Mutating an antibody Fv against a Kineosporia SMI1/KNR4 family protein

A tryptophan in one of the target's helices marks the site, which also includes a glycine-rich stretch carrying several acidic residues. The target is an SMI1/KNR4 family protein from Kineosporia, possibly a single domain of it. All structures and effects described here come from prediction, not measurement, and may not reflect real binding.

Target sequence: MSPTSSAEWQQFLTEFSARRPYAPEWGAQPPNQEWHGREPATEAELSAAEQRLGTDLPPDLRNFLACSNGWQNLDELYGLHSAAELRWVNDPQHDLLDVWSSFEEIIEVISGCLIVLDDGSGVYGLLRPNEQPKPNQQAYSWAAGDGEDPVPYPSFSAMVTALAEGAHQPAGSGRPSS

Starting Fv: VH: QVQLQESGPGLVAPSQSLSITCTVSGFSLTSRAVNWVRQPPGKGLEWLGMITRRGKTAYNSALKSRLSISKDNSKSQVFLKMNSLHTDDTARYYCARLESYHFDYWGQGTTVTVSS VL: DIVLTQSPASLSASVGETVTITCRASGNVLNKLAWYQQKQGKSPQLLVYYASNLADGVPSRFSGSGSGTQYSLKINSLQPDDFGSYYCQHSNGRRSTFGGGTKLEIK

A model of the two together, with the target as the first chain:
């Protein structure tokens, strides 16, 4: 089931953590080994992100951040952004549009999205916080470094659920699919 | 261990078609994309095109009208076809595995000569 | 499409010297730039990925650097085994392009 409320996120992420080894990214503080997530985002941090971005965050993303302000355990959810890390695809500090500029169909899909996951190895999570021209395509998971098209999902929580079930391996994982 | 090996016709006449097979082992074509690259004698590397693990293709813009890439996941084979050959297509043809924006493993290449 | 301009086209140097090869991109490639070594008669081999990460097994005398549109490969303390051609490469995941190559010869 795709979590939406804070209680649903807490249960989902706790169960997700229990089935995986604790493997924090280099330099991260070793937190509680039973909980692999980050400290919750404060309301001030969430409000600051919404002001900086000029948009309200969808409730499922906002409630995720209120449970875990990003995700840095080296697992299928690695690279989910904190509130402070959220950026538009067209942000000048990100030039994803420039790198993919020759693919007009893909540019149309990713324009107007926030980057909500970046694993540093070519996998992105994207989210349209605003109204949709196409139904059931609010979020995308995208193995861009492997040359794939973005894969649509109806929501942030649906995308995260699919990632947790192994929808994309991080591009540098080295493991073949079975 | 990851391996790629190209197999092609060697000599082909102008105006005919070229078909090259890349056979892979040590990984699945459902987990990695494969790219094609050629190198004319004494010249540099030229990217030809690619096929992703899910079967999406892309081609060098200058050659797009003559190229077709396909694969058979169950046989671990990737196929390159090039139509309307001319002598400038004489080259060593490589397949290479894509690993997040770069090519980590290459085949040894197969030489194709386009000549009467 | 991105065009990569590599310089110099050829270079002669002695064992023990340090050399630098440059690669200029026609647009920002976001560190999605790799370097390959190709010895005479052999397939290319990956040296550097993401502009500066050494591939497994590559000696530390090789280093890559750069950002935006300007990138370099540096080889310290040249060894006889470093002979050959060097290519930079950009990929956006789906489309790729190579620089024109640099042939490194020993004096």
């Amino acid at each position: 089931m795709s979590p939406t409320s804070s209680a649903e996120w807490q249960q989902f992420l706790t169960e997700f953590s229990a089935r995986r080894p604790y493997a924090p990214e280099w330099g991260a503080q070793p937190p509680n080994q039973e909980w692999h997530g980050r400290e919750p985002a404060t309301e001030a941090e969430l409000s600051a992100a919404e002001q900086r971005l000029g948009t309200d965050l969808p409730p499922d993303l906002r409630n995720f951040l209120a449970c875990s302000n990003g995700w840095q355990n080296l697992d299928e959810l690695y690279g989910l952004h904190s509130a402070a890390e959220l950026r538009w695809v067209n942000d000048p500090q990100h030039d994803l549009l420039d790198v993919w500029s020759s693919f007009e169909e893909i540019i149309e899909v990713i324009s107007g999205c926030l980057i909500v996951l970046d694993d540093g190895s070519g996998v992105y999570g994207l989210l349209r916080p605003n109204e949709q021209p196409k139904p059931n395509q609010q979020a995308y998971s995208w193995a861009a470094g492997d040359g794939e098209d973005p894969v649509p999902y109806p929501s942030f929580s649906a995308m995260v659920t699919a990632l947790a079930e192994g929808a994309h391996q991080p591009a540098g994982s080295g493991r073949p699919s079975s | 261990q990851v391996q790629l090996q190209e197999s092609g016709p060697g000599l082909v006449a102008p105006s005919q078609s070229l078909s090259i097979t890349c056979t892979v082992s040590g990984f699945s074509l459902t987990s990695r994309a494969v790219n094609w690259v050629r190198q004319p004698p004494g010249k540099g590397l030229e990217w030809l095109g690619m096929i992703t693990r899910r079967g999406k293709t892309a081609y060098n813009s200058a050659l797009k009208s003559r190229l077709s890439i396909s694969k058979d996941n169950s046989k671990s084979q990737v196929f390159l076809k090039m139509n309307s050959l001319h002598t400038d297509d004489t080259a060593r043809y490589y397949c290479a595995r894509l690993e997040s924006y770069h090519f980590d493993y290459w085949g040894q290449g197969t030489t194709v000569t386009v000549s009467s | 499409d991105i065009v990569l301009t590599q310089s110099p086209a050829s270079l002669s140097a002695s064992v023990g010297e340090t050399v630098t090869i440059t690669c200029r991109a026609s647009g920002n490639v976001l560190n999605k730039l790799a370097w390959y070594q190709q010895k005479q008669g052999k397939s290319p081999q990956l040296l550097v990925y993401y502009a500066s990460n050494l591939a497994d097994g590559v000696p530390s005398r090789f280093s890559g650097s750069g950002s935006g549109t300007q990138y370099s490969l540096k080889i310290n303390s040249l060894q006889p085994d470093d002979f050959g051609s060097y290519y930079c490469q950009h990929s956006n995941g789906r489309r790729s392009t190579f620089g024109g190559g640099t042939k490194l010869e020993i004096k």

Numbering runs sequentially along each chain, not by an antibody scheme. Binder residues carry VH or VL. Each design is compared with the parent, the best design up to that point.

The first design has M to Y at position 50 and T to H at position 52 of VH. This form of the binder is predicted to grip the target far less tightly. In the parent, VH T52 in CDR-H2 lies against target G147 and E148 and hydrogen bonds to E148, while VH M50 grazes target D146 and G147. The mutant cannot be placed reliably, perhaps because two rings crowd this close approach.

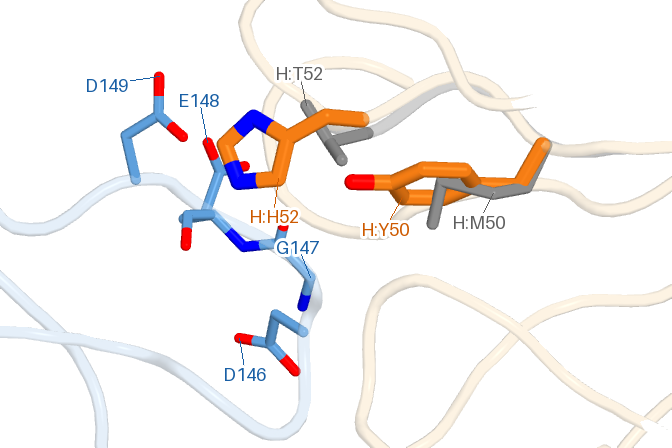
VH T52H and M50Y laid onto the parent's pose by target D146 to D149, with old side chains gray, new ones orange and target residues blue. Dashes in these pictures mark polar contacts in a single prediction; some don't hold up in repeat predictions, and the text doesn't count them.

Introducing S to G at position 28 and Y to P at position 101 of VH is expected to lower binding. VH position 28 makes no lasting contact either way. VH Y101 in CDR-H3 rests against target G122, A144 and G145 and hydrogen bonds to the G145 backbone. Proline, which has no backbone NH, keeps none of this, and the salt bridge from VH R53 to target E148 also disappears.

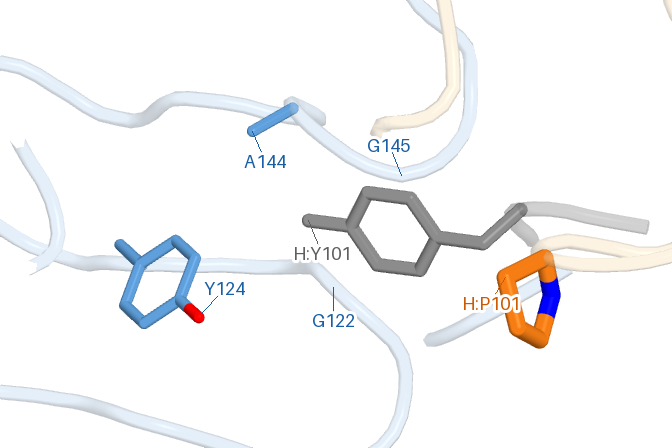
VH Y101P with target G122, Y124, A144 and G145.

Predicted affinity after R to Y at position 54 and Y to H at position 101 of VH: reduced. Histidine keeps the hydrogen bonds to target G145 but no longer covers G122 and A144. VH Y54 still touches target E148, though backbone hydrogen bonds from VH positions 53 and 54 to that residue are lost, as is the bond from VH T52. Either mutation could be responsible.

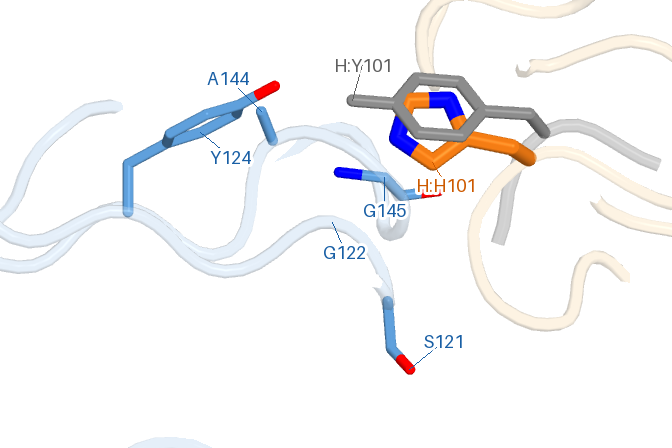
VH Y101H with target S121, G122, A144 and G145.

The pair of S to N at position 100 of VH and L to Y at position 30 of VL compromises modelled affinity. VH N100 preserves the hydrogen bond to the target S121 backbone. VL Y30 keeps the leucine's contacts with target D95 and V99 and adds a hydrogen bond to D98. VL N28 lets go of target D95 and VL N92 slips off target W100, but with gains alongside these losses the contacts give no clear explanation.

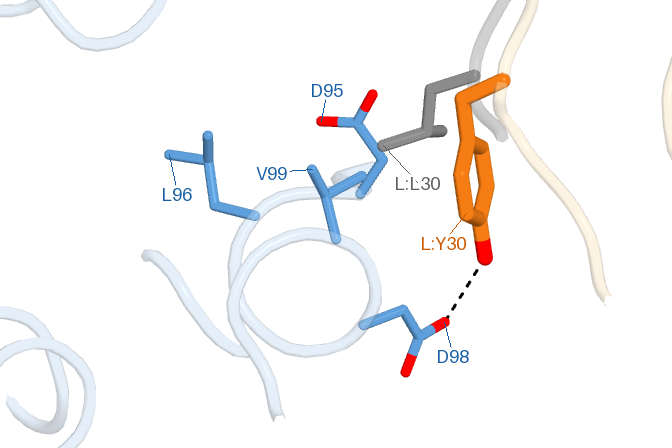
VL L30Y with target D95, L96, D98 and V99.

Introduced into the parent, F to S at position 27 and R to H at position 53 of VH produce a predicted loss in binding. VH H53 hydrogen bonds to target E148 but, being mostly neutral, does not replace the arginine's salt bridge. VH position 27 stays off the target, although removing its ring might unsettle CDR-H1.

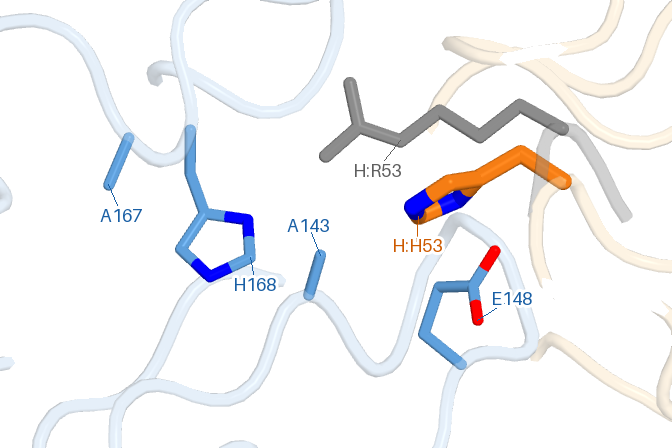
VH R53H with target A143, E148, A167 and H168.

With S to N at position 100 of VH and N to D at position 92 of VL, the binder is expected to grip far less tightly. No dependable pose emerges. VL N92 in CDR-L3 normally sits against target V99 and W100 and hydrogen bonds to the V99 backbone. Aspartate cannot donate a side-chain hydrogen bond and brings negative charge to an acidic site. That is a plausible cause, though the VH mutation may contribute.

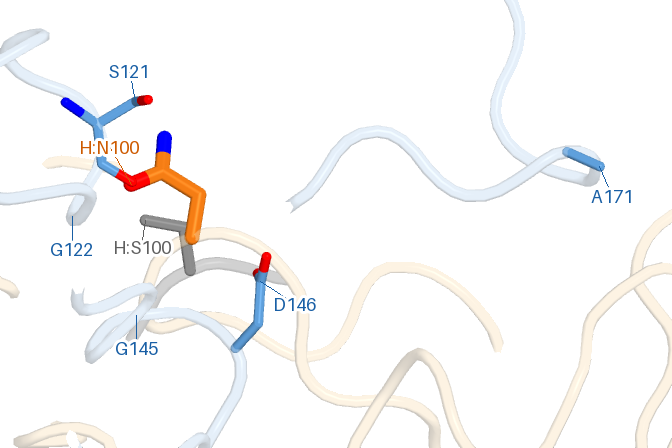
VH S100N with target S121, G122, G145 and D146.

Introducing S to L at position 100 and Y to E at position 101 of VH should, by the prediction, leave binding about intact. VH L100 trades the hydrogen bond to target S121 for contact with S121 and G145. VH E101 touches only G145 and loses the backbone pairing, while VL Y50 gains a hydrogen bond to the S121 backbone. These gains may offset the missing ring. The parent stays.

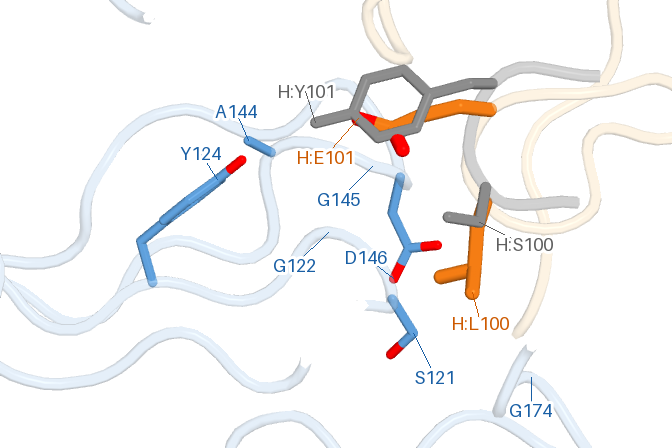
VH S100L and Y101E with target S121, G122, A144 and G145.

Computed affinity after T to N at position 52 of VH and R to L at position 95 of VL: improved. VH N52 gives up the threonine's contacts with target E148 and hydrogen bonds to the backbone of G147, which a glycine leaves accessible. VL L95 touches target F103 as the arginine did, and its nonpolar side chain may suit that ring better. A few hydrogen bonds are lost elsewhere, and neither mutation can be credited alone. Both carry forward in the new parent.

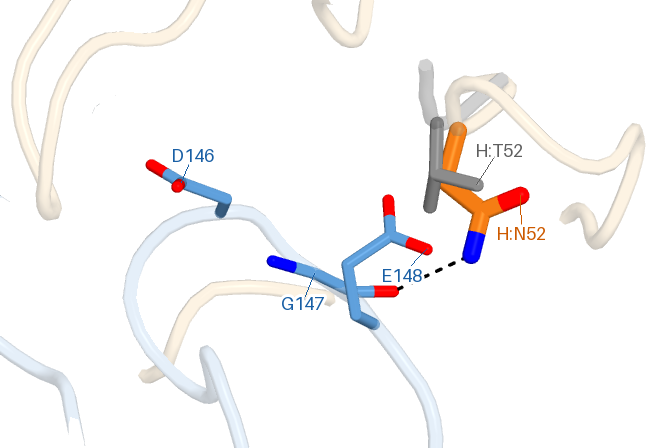
VH T52N with target D146, G147 and E148.

The VH mutations K to L at position 56 and Y to G at position 101 severely compromise predicted affinity. Leucine only brushes target D149, where VH K56 formed a salt bridge. Glycine retains the backbone pairing with target G145 but has no side chain to cover G122 and A144. A charge pair and a packing surface vanish together, and both may matter.

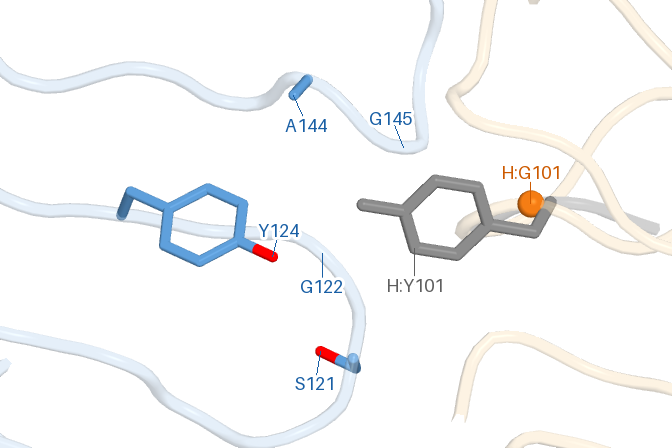
VH Y101G with target S121, G122, A144 and G145.

Placed in the parent, S to R at position 31 and R to Y at position 53 of VH produce a large loss in modelled binding. VH position 31 stays peripheral, skimming target Q169 instead of P170 and A171. VH Y53 lies against target E148 and bonds to it through the backbone, but the salt bridge is gone. As with histidine, a ring seems a poor substitute for the charge.

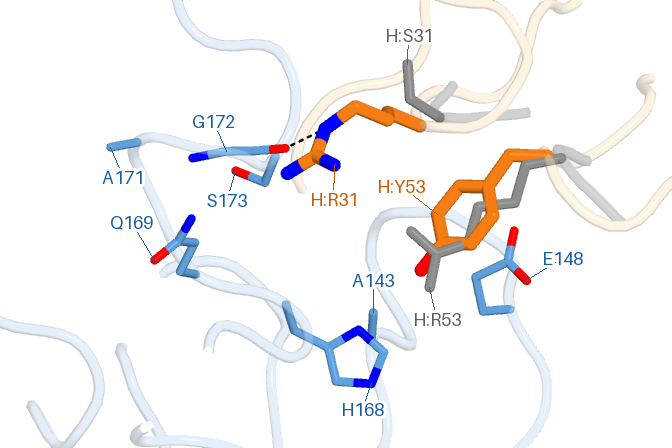
VH R53Y and S31R with target E148, H168, Q169 and A171.

The form with A to S at position 33 of VH and N to P at position 92 of VL is predicted to hold the target less tightly. VH S33 gains a hydrogen bond to the backbone of target D146, which alanine only grazed. VL P92 touches target V99 and W100 but cannot bond to the V99 backbone. The salt bridge from VH K56 to target D149 also breaks, and these losses probably outweigh the gains.

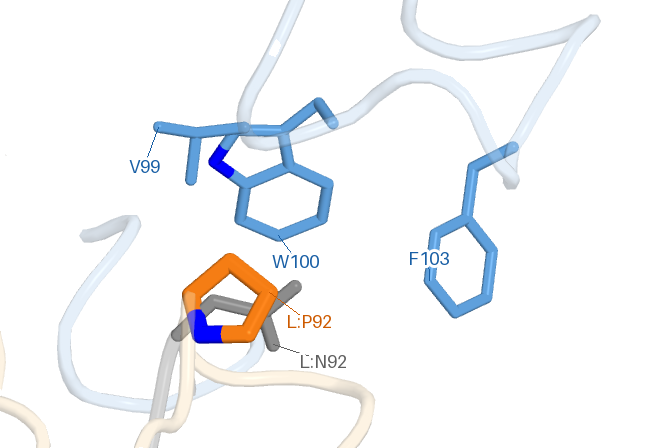
VL N92P with target V99, W100 and F103.

Introducing N to R at position 52 of VH and L to K at position 30 of VL is expected to lower binding sharply. The parent's VH N52 bonds to the target G147 backbone, and VL L30 leans on target H94 and V99. The mutant has no trustworthy pose. Arginine may be too bulky here, and lysine may suit the valine poorly, whatever the appeal of positive charge near an acidic site.

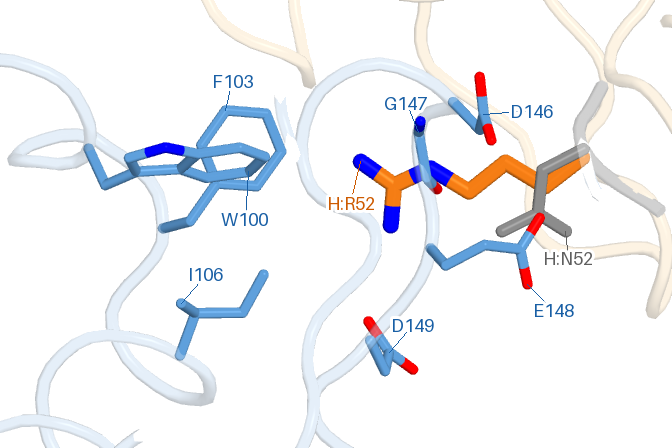
VH N52R laid onto the parent's pose by target W100, F103 and D146 to D149.

Predicted affinity after A to G at position 33 of VH and K to L at position 32 of VL: improved. VL K32 in CDR-L1 scarcely reached target Y124, whereas leucine settles against target V99, a natural nonpolar match. VH G33 drops the alanine's marginal contact with target D146, possibly easing the fit. The two effects cannot be separated, and both mutations join the parent.

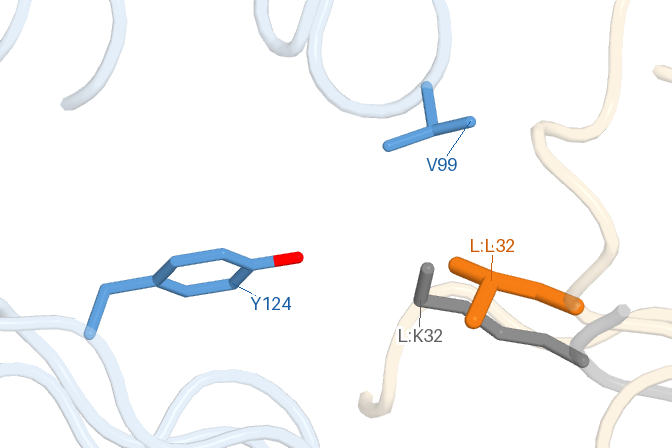
VL K32L with target V99 and Y124.

The combination of Y to T at position 101 of VH and Y to N at position 50 of VL compromises computed affinity. VH T101 touches only target G145 and loses the backbone pairing with it. VL N50 in CDR-L2 keeps the tyrosine's contact with target S121 and adds hydrogen bonds to S121 and the G120 backbone. These apparently do not make up for the two rings.

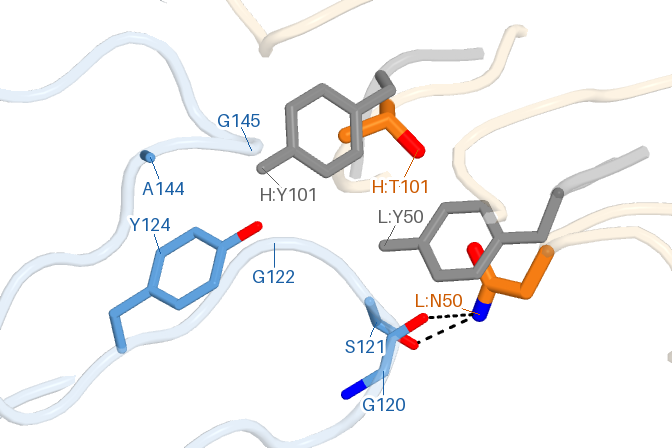
VH Y101T and VL Y50N with target G120, S121, G122, A144 and G145.

Brought into the parent, S to V at position 31 of VH and N to K at position 92 of VL produce a predicted loss in binding. VH V31 makes firmer contact than serine, with target P170 and P176. VL K92 still touches target V99 but loses its backbone and W100, bonding to target S101 instead. The pose shifts and VH Y101 leaves target G122, suggesting that the asparagine helps hold the binder in register.

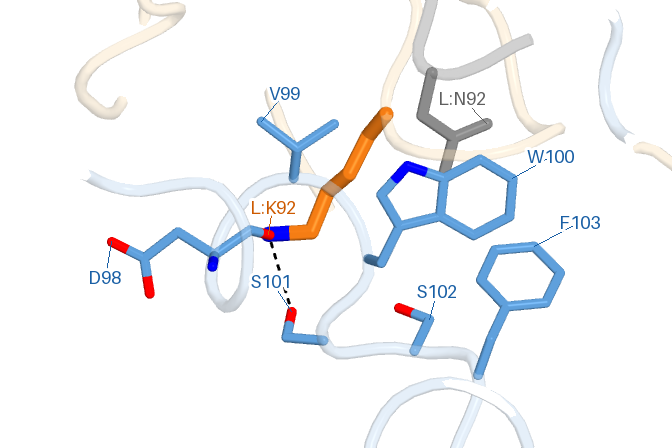
VL N92K with target V99, W100, S101 and F103.

Carrying Y to L at position 101 of VH and R to Y at position 94 of VL, the binder is modelled to grip far less tightly. Its position on the target becomes uncertain. In the parent, VL R94 runs along target W100, F103 and G147, bonds to the G147 and E148 backbones and forms a salt bridge with D149. Tyrosine is unlikely to do all this, and the VH Y101 ring is removed at the same time.

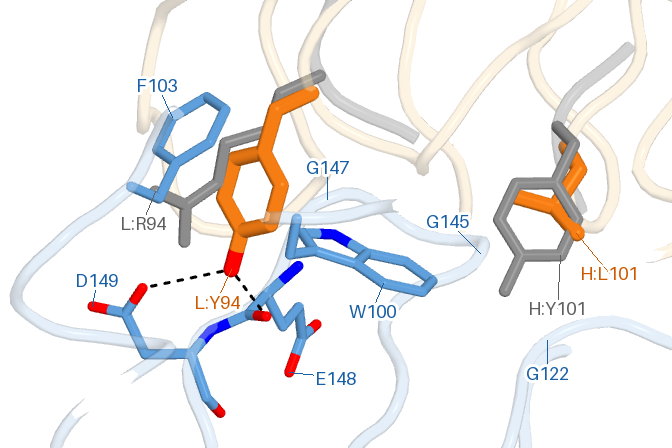
VL R94Y and VH Y101L with target W100, F103, G145, G147 and D149.

Introducing E to T at position 99 and Y to F at position 101 of VH is predicted to leave binding essentially intact. Phenylalanine keeps the contacts with target G122, A144 and G145 and the backbone pairing, and also reaches target W100, so the hydroxyl looks dispensable. VH T99 only skims the target around D146 and A171, where glutamate made no lasting contact. The parent stays.

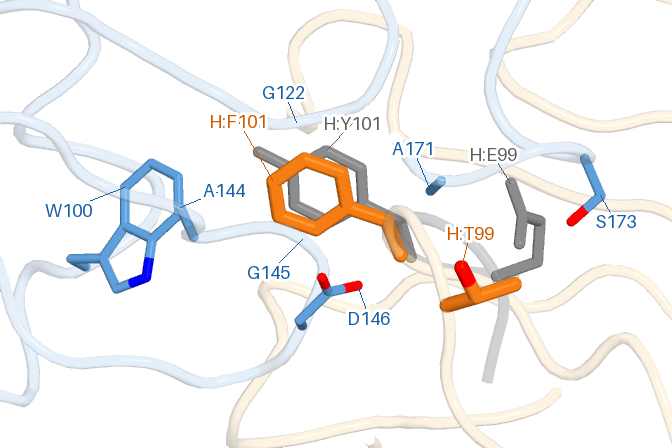
VH Y101F and E99T with target W100, G122, A144, G145 and D146.

The best design overall combines VH A33G and T52N with VL K32L and R95L. It is predicted to bind far better than the starting Fv, with moderate confidence in the modelled interface.

Final Fv: VH: QVQLQESGPGLVAPSQSLSITCTVSGFSLTSRGVNWVRQPPGKGLEWLGMINRRGKTAYNSALKSRLSISKDNSKSQVFLKMNSLHTDDTARYYCARLESYHFDYWGQGTTVTVSS VL: DIVLTQSPASLSASVGETVTITCRASGNVLNLLAWYQQKQGKSPQLLVYYASNLADGVPSRFSGSGSGTQYSLKINSLQPDDFGSYYCQHSNGRLSTFGGGTKLEIK

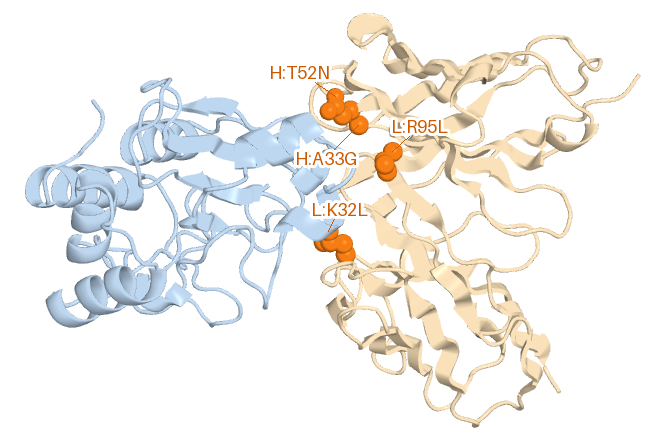
The final complex, with the target pale blue, the binder pale orange and side chains that differ from the start as orange spheres.

The predictions favor a binder that meets the target's acidic loop with positive charge: VH R53 and R54 at E148, and VH K56 and VL R94 at D149. For the target's V99, W100 and F103 they favor nonpolar contact from leucines at VL positions 30, 32 and 95 and the long side chain of VL R94. Compact amides suit the exposed backbone, VH N52 at target G147 and VL N92 at target V99. Tyrosine or phenylalanine at VH position 101 covers target G122, A144 and G145, and the only nonaromatic replacement that holds level is glutamate paired with VH L100.

Since mutations come in pairs, the cautions are inferences. The predictions disfavor bulk at VH position 52, loss of charge at VH positions 53 and 56 or VL position 94, and aspartate, proline or lysine at VL position 92. Extra hydrogen bonds are no guarantee of better predicted binding when established contacts are lost in exchange.